Substitutions in an antibody Fv against bacterial ribosome-binding factor A

The target is bacterial ribosome-binding factor A: MSRDFSRTVRVADQIQRELALLIQNEIMDPRVGMVTLTGVEVTRDYAYAKVFYTTLGGDENIQLVEEGLKHAAGFLRSQLAGKIRLRVVPQLQFVYDESVERGMKLSRLIDEAVGKA

The starting Fv, with each chain numbered sequentially: VH: EVQLQESGPSLVKPSQTLSLTCSVTGDSIENQALSWIRKFPGNKLEYMGYIRSNGGTYYHPSLKSRISITRDTSKNQHYLQLSSVTTEDTATYYCANAKFNYWGEGTLVTVSA VL: DIVLTQSPATLSVTPGDSVSLSCRASQSISIFLHWYQQKSHESPRLLIKYANTLLSGIPSRFSGSGSGTDFTLSINSVETEDFGMYFCQQTDSLPLTFGGGTKLEIK

Modelled complex:
Amino acid sequence: MSRDFSRTVRVADQIQRELALLIQNEIMDPRVGMVTLTGVEVTRDYAYAKVFYTTLGGDENIQLVEEGLKHAAGFLRSQLAGKIRLRVVPQLQFVYDESVERGMKLSRLIDEAVGKA
Amino acid sequence: EVQLQESGPSLVKPSQTLSLTCSVTGDSIENQALSWIRKFPGNKLEYMGYIRSNGGTYYHPSLKSRISITRDTSKNQHYLQLSSVTTEDTATYYCANAKFNYWGEGTLVTVSA
Amino acid sequence: DIVLTQSPATLSVTPGDSVSLSCRASQSISIFLHWYQQKSHESPRLLIKYANTLLSGIPSRFSGSGSGTDFTLSINSVETEDFGMYFCQQTDSLPLTFGGGTKLEIK
């Protein structure tokens, strides 16, 4: 887990950081302006990145945000290509985050990786 | 912290081209999308347009035939050009970031013979 | 173009009064309305985004409400530093547009 997982975690963290900056600095679409990124998971082959997010005002704004992210996805991926050092830039899949459950899962996975439960 | 500052001539003659610069300084200043906004005498605000770091632009339809927004990423500067100006273009001109939470101080441009 | 109509044009009050400023859109703009303050010789300052979300550092006496076409900025117990111009802005549709402003002045 920590061996191969360590690299994918580092790439995922970089993607999250760069996407957050792009959303803050480059995106004028107000629907995307409601987004907070909460995590990124990258597939082993780096073909896809699941980008987890929450919305201002919670789940009542999910549809607006999904439409905005769909319109922005190509631009975000294109700009990301210039920021990360991968042969193939992952395709972005945006997934609404049910924050408490996801946070607990990640914390549990980290504890298991360190060898304690 | 991002800081924005407009600069350029304060007086322009009718029919000439108004040219302004927005200089961007501070942390995370690279690849900023910026908007231009102007405030007319009488406190009327008009959104003029924007440019993304990749060069993509949007212009207000009423200005589209006269406006050009460009950038020089190596200097962290953005430029506004407005051609064929009239006295109705007299205004304070602002630049602002994508989220409108940082604005320049503004620069008054008077169009007068 | 979406027209934002602000009323009243001028509001004269004494410090300590509570006030409400109106912004009405010519068509629905959902929650994509934002409020700015601009004092003399200053740049616009974003106070509230998305109708009701207060920016960090803005005093809690400011609040926003509304959705669709009717929006309100409220100031509970106006302070002397609050006098100036207030603008609403919509970001639902291009071109982005601003309201005509409300001047908050001392009585």

All structures and outcomes here are computed, not measured, with each effect inferred by comparing predicted interfaces.

1. The first variant carries light T91A and is predicted to bind less well than the starting design. Light Thr91, in CDR-L3, rests against target Pro30, and with alanine there the complex cannot be modelled reliably. A lone methyl group is probably too short to reach the proline ring.

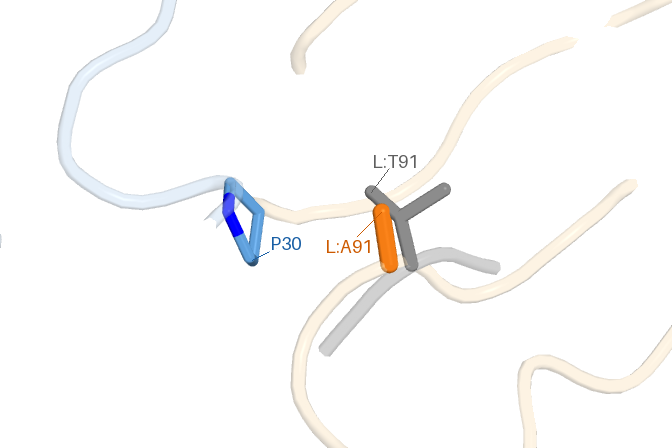
Light T91A beside target Pro30, with the old side chain in gray, the new one in orange and the target in blue. The close-ups each come from a single predicted structure, whose polar contacts are dashed; some don't hold up in repeat predictions, and the text doesn't count them.

2. Carrying light F32S, the Fv is expected to be a far weaker binder than the working design, still the starting sequence. Light Phe32, in CDR-L1, lies against target Pro30, Arg31, Met34 and Leu64. The variant has no dependable placement, plausibly because a small, polar serine leaves this largely nonpolar patch uncovered.

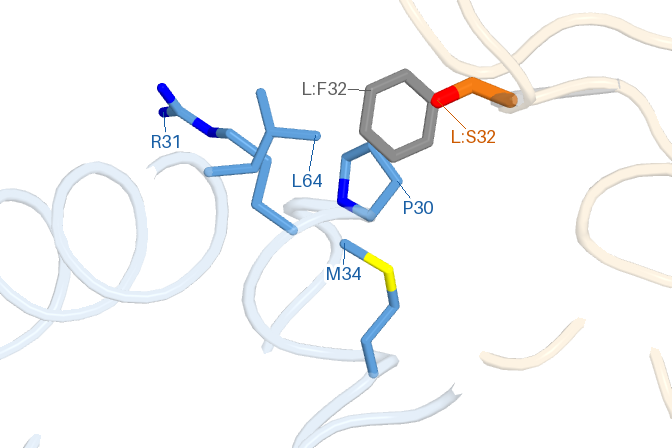
Light F32S overlaid on the earlier pose, with target Pro30, Arg31, Met34 and Leu64.

3. Consider light Y50W. It is predicted to hurt binding greatly. Light Tyr50, in CDR-L2, hydrogen-bonds to the backbone of target Pro30 and fits against Pro30, Gly33, Met34 and Leu56. Tryptophan lacks the hydroxyl and has a broader ring, either of which could explain why the model finds no convincing arrangement.

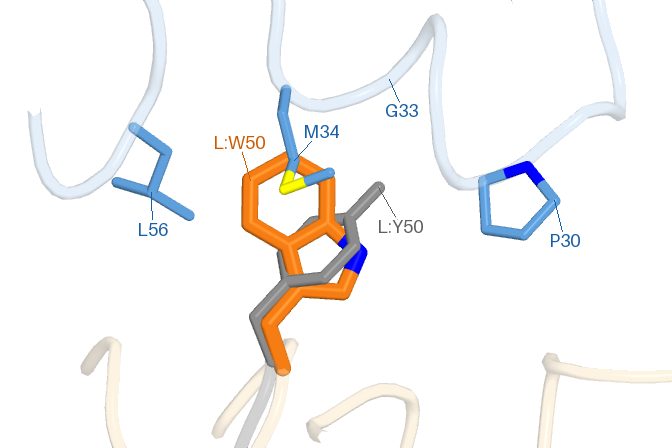
Light Y50W overlaid on the earlier pose, with target Pro30, Gly33, Met34 and Leu56.

4. This variant combines light N52S + T91L and outperforms the working design in predicted binding. Light position 52, in CDR-L2, makes no consistent target contact with either side chain. Light Leu91 meets target Pro30 as threonine did, and its larger nonpolar surface may cover the ring better, although neither substitution is tested alone. Both enter the working design.

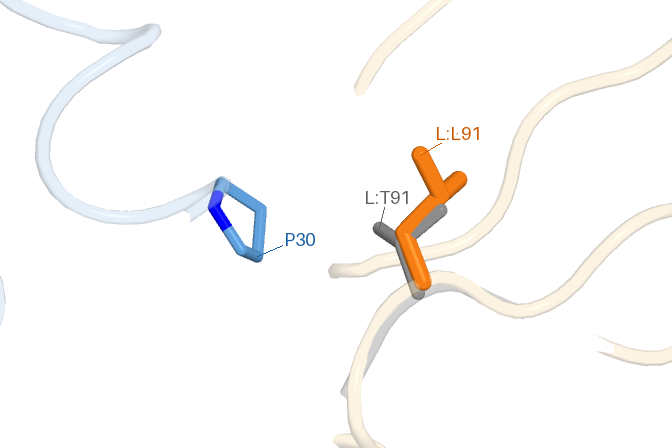
Light T91L beside target Pro30.

5. With heavy R52K + S53K, the Fv is predicted to be a much weaker binder, and its position on the target becomes uncertain. In CDR-H2, heavy Arg52 lies against target Phe75, while heavy Ser53 hydrogen-bonds to target Glu26 through both backbone and side chain. A long lysine may be unable to reproduce serine's close bonding, despite the favorable charge, but the two effects cannot be separated.

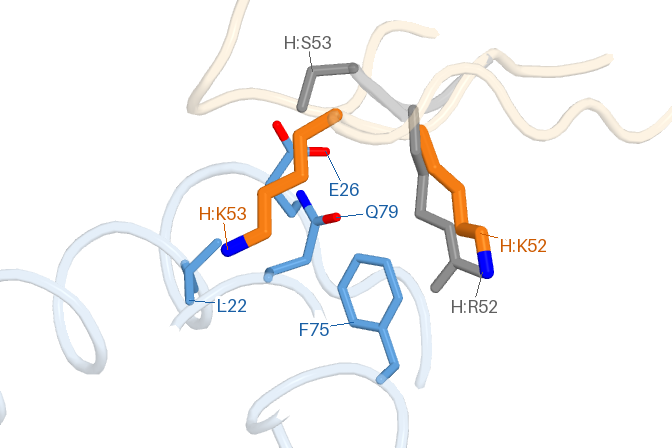
Heavy R52K + S53K overlaid on the earlier pose, with target Leu22, Glu26, Phe75 and Gln79.

6. Take heavy Q32F + A33V, in CDR-H1. The pair lowers predicted binding. Heavy Gln32 packs against target Asn25, whereas Phe32 makes a backbone hydrogen bond to target Glu26 instead. Heavy Val33 keeps alanine's backbone bond with target Asn25 and its contact with Glu26, and also reaches Met28. These contacts do not readily explain the decline.

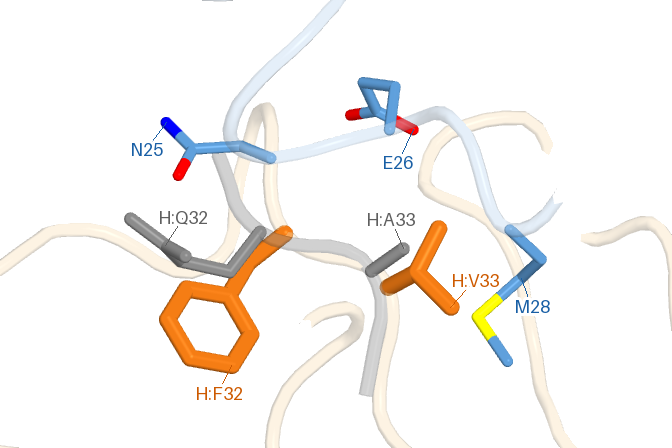
Heavy Q32F + A33V with target Asn25, Glu26 and Met28.

7. The variant bearing light F32W + T53W falls far below the working design in predicted binding. Light Phe32 covers the patch around target Pro30 and Met34, and light Thr53, in CDR-L2, touches target Leu56. No trustworthy complex emerges with the tryptophans, which suggests crowding at one or both sites.

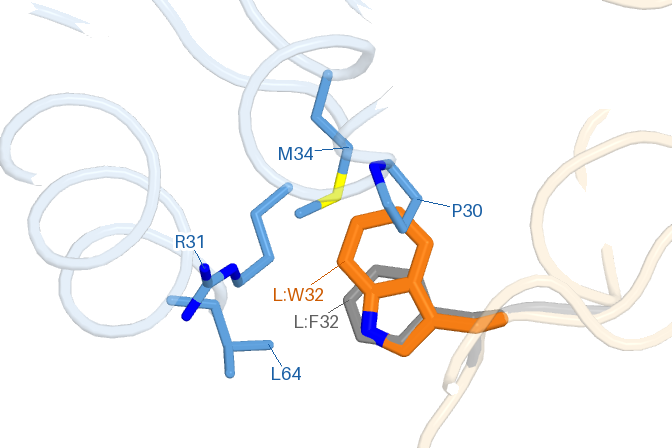
Light F32W overlaid on the earlier pose, with target Pro30, Arg31, Met34 and Leu64.

8. Carrying light F32W alone, the Fv is expected to bind far more weakly, again without a settled placement. This substitution thus suffices for a large loss, leaving the effect of light T53W unknown. Since both serine and tryptophan fare badly, the surface formed by target Pro30, Arg31, Met34 and Leu64 seems to suit a ring of phenylalanine's size.

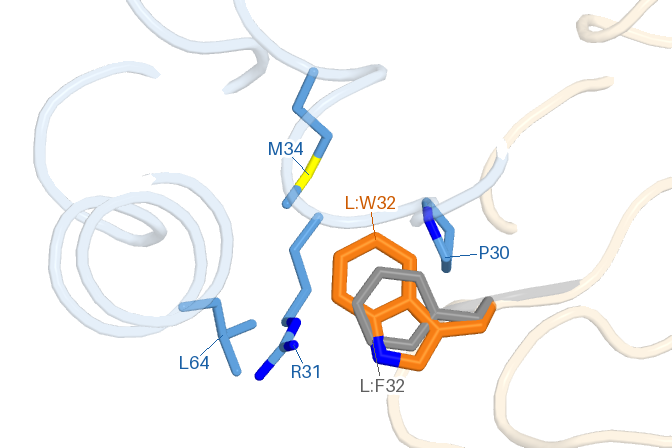
Light F32W overlaid on the earlier pose, beside target Pro30, Arg31, Met34 and Leu64.

9. Now consider heavy N31I. It sharply reduces predicted binding and leaves the complex poorly defined. Heavy Asn31, in CDR-H1, only grazes target Asn25, Glu26 and Lys83, so lost contacts hardly account for the result. A branched hydrocarbon may be unwelcome among these polar neighbors, or may disturb the loop.

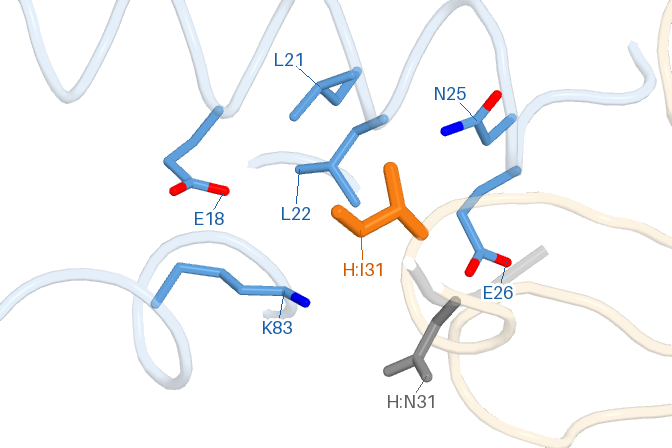
Heavy N31I overlaid on the earlier pose, with nearby target residues including Asn25, Glu26 and Lys83.

10. This variant carries heavy K99R, in CDR-H3, and is predicted to outperform the working design. Heavy Lys99 leans on target Gln24, whereas arginine hydrogen-bonds to the backbone of target Ile27 and lies against Gly33. Its guanidinium group keeps the charge and probably reaches a backbone carbonyl more easily. Elsewhere, heavy Glu30 gains a salt bridge to target Lys83, and heavy Asn54 meets target Phe75. The substitution is retained.

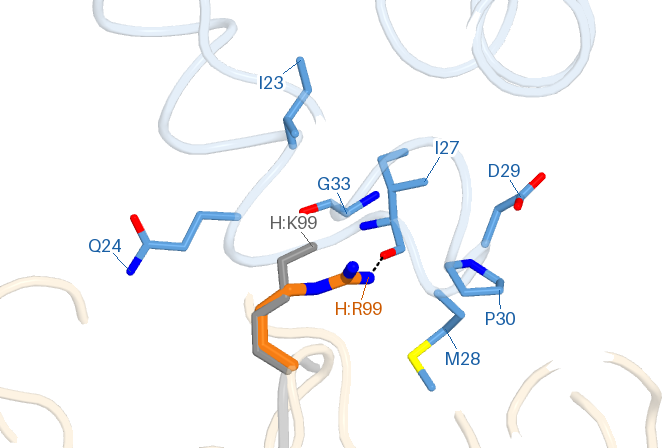
Heavy K99R with target residues including Gln24, Ile27 and Gly33.

11. With heavy R52L, the Fv is expected to be a stronger binder than the working design. Heavy position 52 exchanges arginine's contact with target Phe75 for leucine's with target Met28, a nonpolar pairing that may spare the cost of partly burying a charge. Heavy Ser53 also settles against target Glu26. The salt bridge from heavy Glu30 to target Lys83 disappears, so it seems dispensable. Leucine is carried forward.

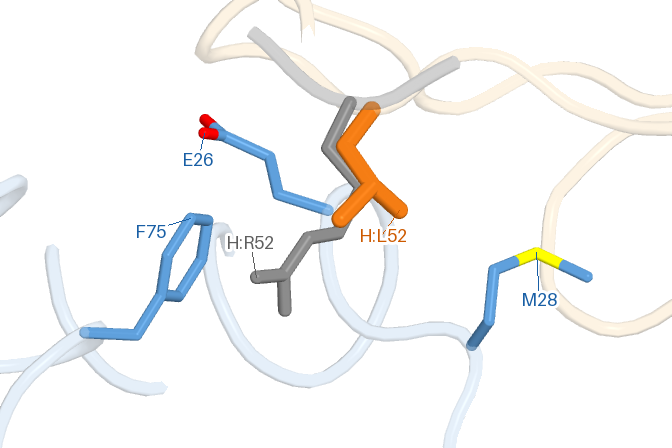
Heavy R52L with target Glu26, Met28 and Phe75.

12. Turn to light Y50L. It greatly weakens predicted binding, and no reliable complex is found. Leucine can neither make tyrosine's hydrogen bond to the target Pro30 backbone nor lay a flat ring against Gly33, Met34 and Leu56. Together with the tryptophan result, this suggests that the site depends on tyrosine's particular shape and hydroxyl.

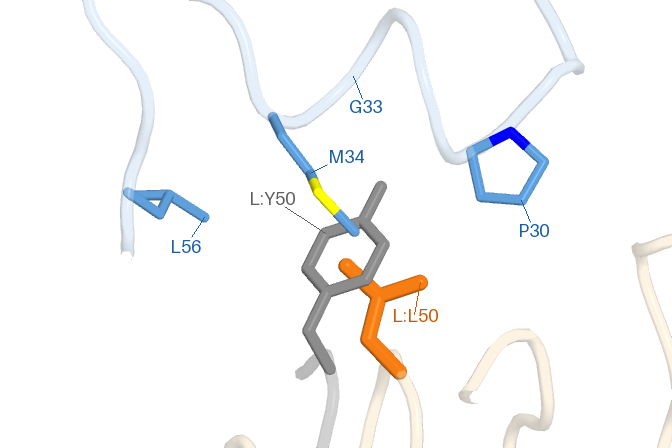
Light Y50L with target Pro30, Gly33, Met34 and Leu56.

13. The variant with heavy A33L roughly matches the working design in predicted binding. Heavy Leu33 preserves the backbone bond with target Asn25 and the contacts with Glu26 and Met28, and adds Ile27. Heavy Ala98 gains contact with target Asn25, while heavy Asn54 loses target Phe75. The gains and the loss may offset one another, and alanine stays.

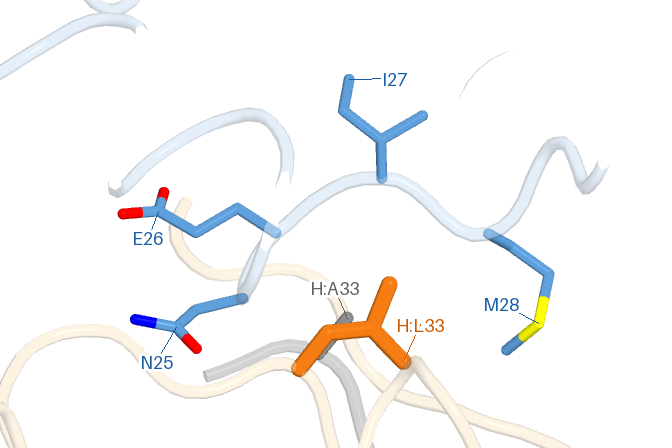
Heavy A33L with target Asn25, Glu26, Ile27 and Met28.

14. Carrying heavy E30A + Y50P, the Fv is predicted to be a far weaker binder, with no clear placement. Heavy Glu30, in CDR-H1, only brushes target Glu26, while heavy Tyr50, in CDR-H2, sits against target Met28. Proline removes that ring and could distort the strand beneath it, making it the likelier cause, though this is not isolated.

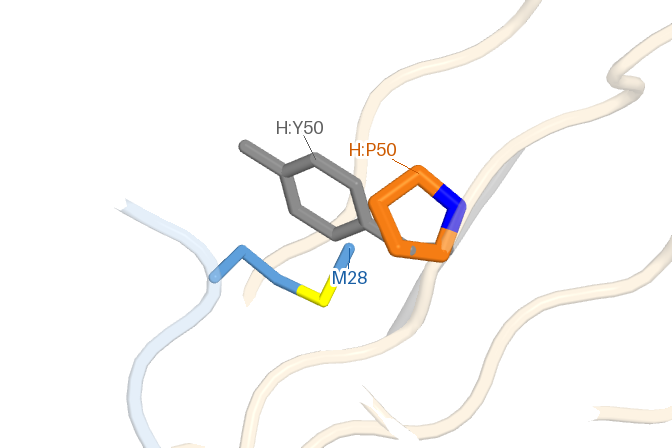
Heavy Y50P overlaid on the earlier pose, with target Met28.

15. Consider heavy A33G + light L91V. Together they severely impair predicted binding and leave the arrangement of the complex in doubt. Glycine removes the methyl group near target Glu26 and Met28 and may loosen the backbone that bonds with Asn25. Valine offers less reach than leucine toward target Pro30. Either change, or both, could be responsible.

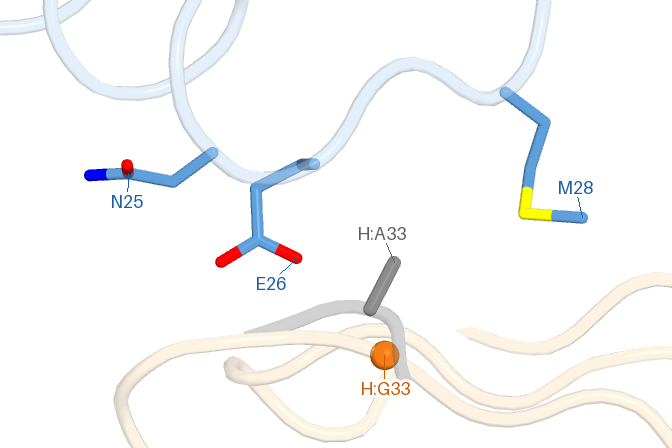
Heavy A33G with target Asn25, Glu26 and Met28.

16. This variant joins heavy Q32I + light I31L and surpasses the working design in predicted binding. Heavy Ile32 gives up glutamine's hydrogen bond and packing with target Asn25, remaining only loosely near Asn25 and Glu26. In CDR-L1, light Ile31 scarcely reaches target Met34 and Asn61, whereas leucine rests against Met34. Heavy Asn31 also gains a hydrogen bond to target Lys83. These new contacts may outweigh the loss, but neither substitution can be credited alone. Both are kept.

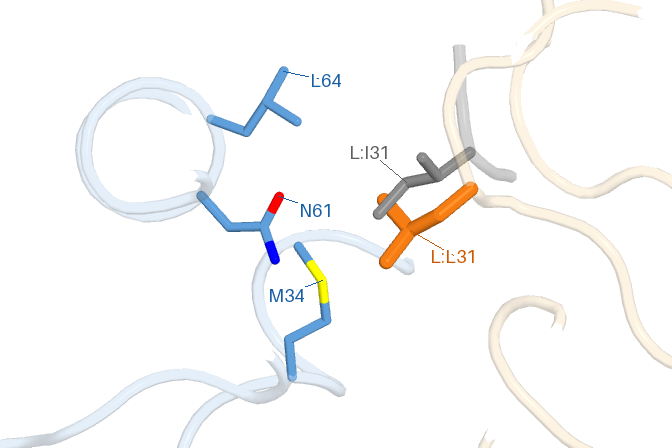
Light I31L with target Met34, Asn61 and Leu64.

The best design overall carries heavy Q32I + R52L + K99R and light I31L + N52S + T91L. It has a confidently modelled interface and is predicted to bind far better than the starting Fv.

Its sequence is: VH: EVQLQESGPSLVKPSQTLSLTCSVTGDSIENIALSWIRKFPGNKLEYMGYILSNGGTYYHPSLKSRISITRDTSKNQHYLQLSSVTTEDTATYYCANARFNYWGEGTLVTVSA VL: DIVLTQSPATLSVTPGDSVSLSCRASQSISLFLHWYQQKSHESPRLLIKYASTLLSGIPSRFSGSGSGTDFTLSINSVETEDFGMYFCQQLDSLPLTFGGGTKLEIK

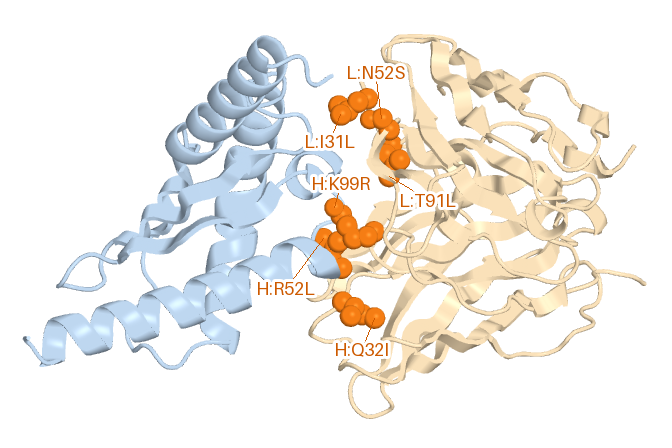
The final complex, with the target in pale blue, the binder in pale orange and side chains that differ from the start as orange spheres.

The predictions favor closely fitted nonpolar and aromatic side chains around target Pro30 and Met34. Light Phe32 and Tyr50 are central, with the tyrosine also bonding to the target backbone. Leucines at light 31 and 91 flank them, although each arrived with a second substitution.

On the heavy chain, the predictions favor aromatic cover for target Met28 from Tyr50 and Phe100, and leucine over arginine at position 52, even though leucine's Met28 contact is not evident in the final model. Polar groups supply the rest: heavy Arg99 bonds to the target Ile27 backbone, heavy Ser53 to target Glu26 and Gln79, and heavy Asn31 to target Lys83. Heavy position 33 pairs its backbone with target Asn25 and accepts alanine or leucine.

The clearest changes to avoid are serine or tryptophan at light 32, tryptophan or leucine at light 50, alanine at light 91 and isoleucine at heavy 31. Lysines at heavy 52 and 53, proline at heavy 50, phenylalanine at heavy 32, glycine or valine at heavy 33, valine at light 91 and tryptophan at light 53 appear only in unfavorable pairs, so their individual costs remain uncertain.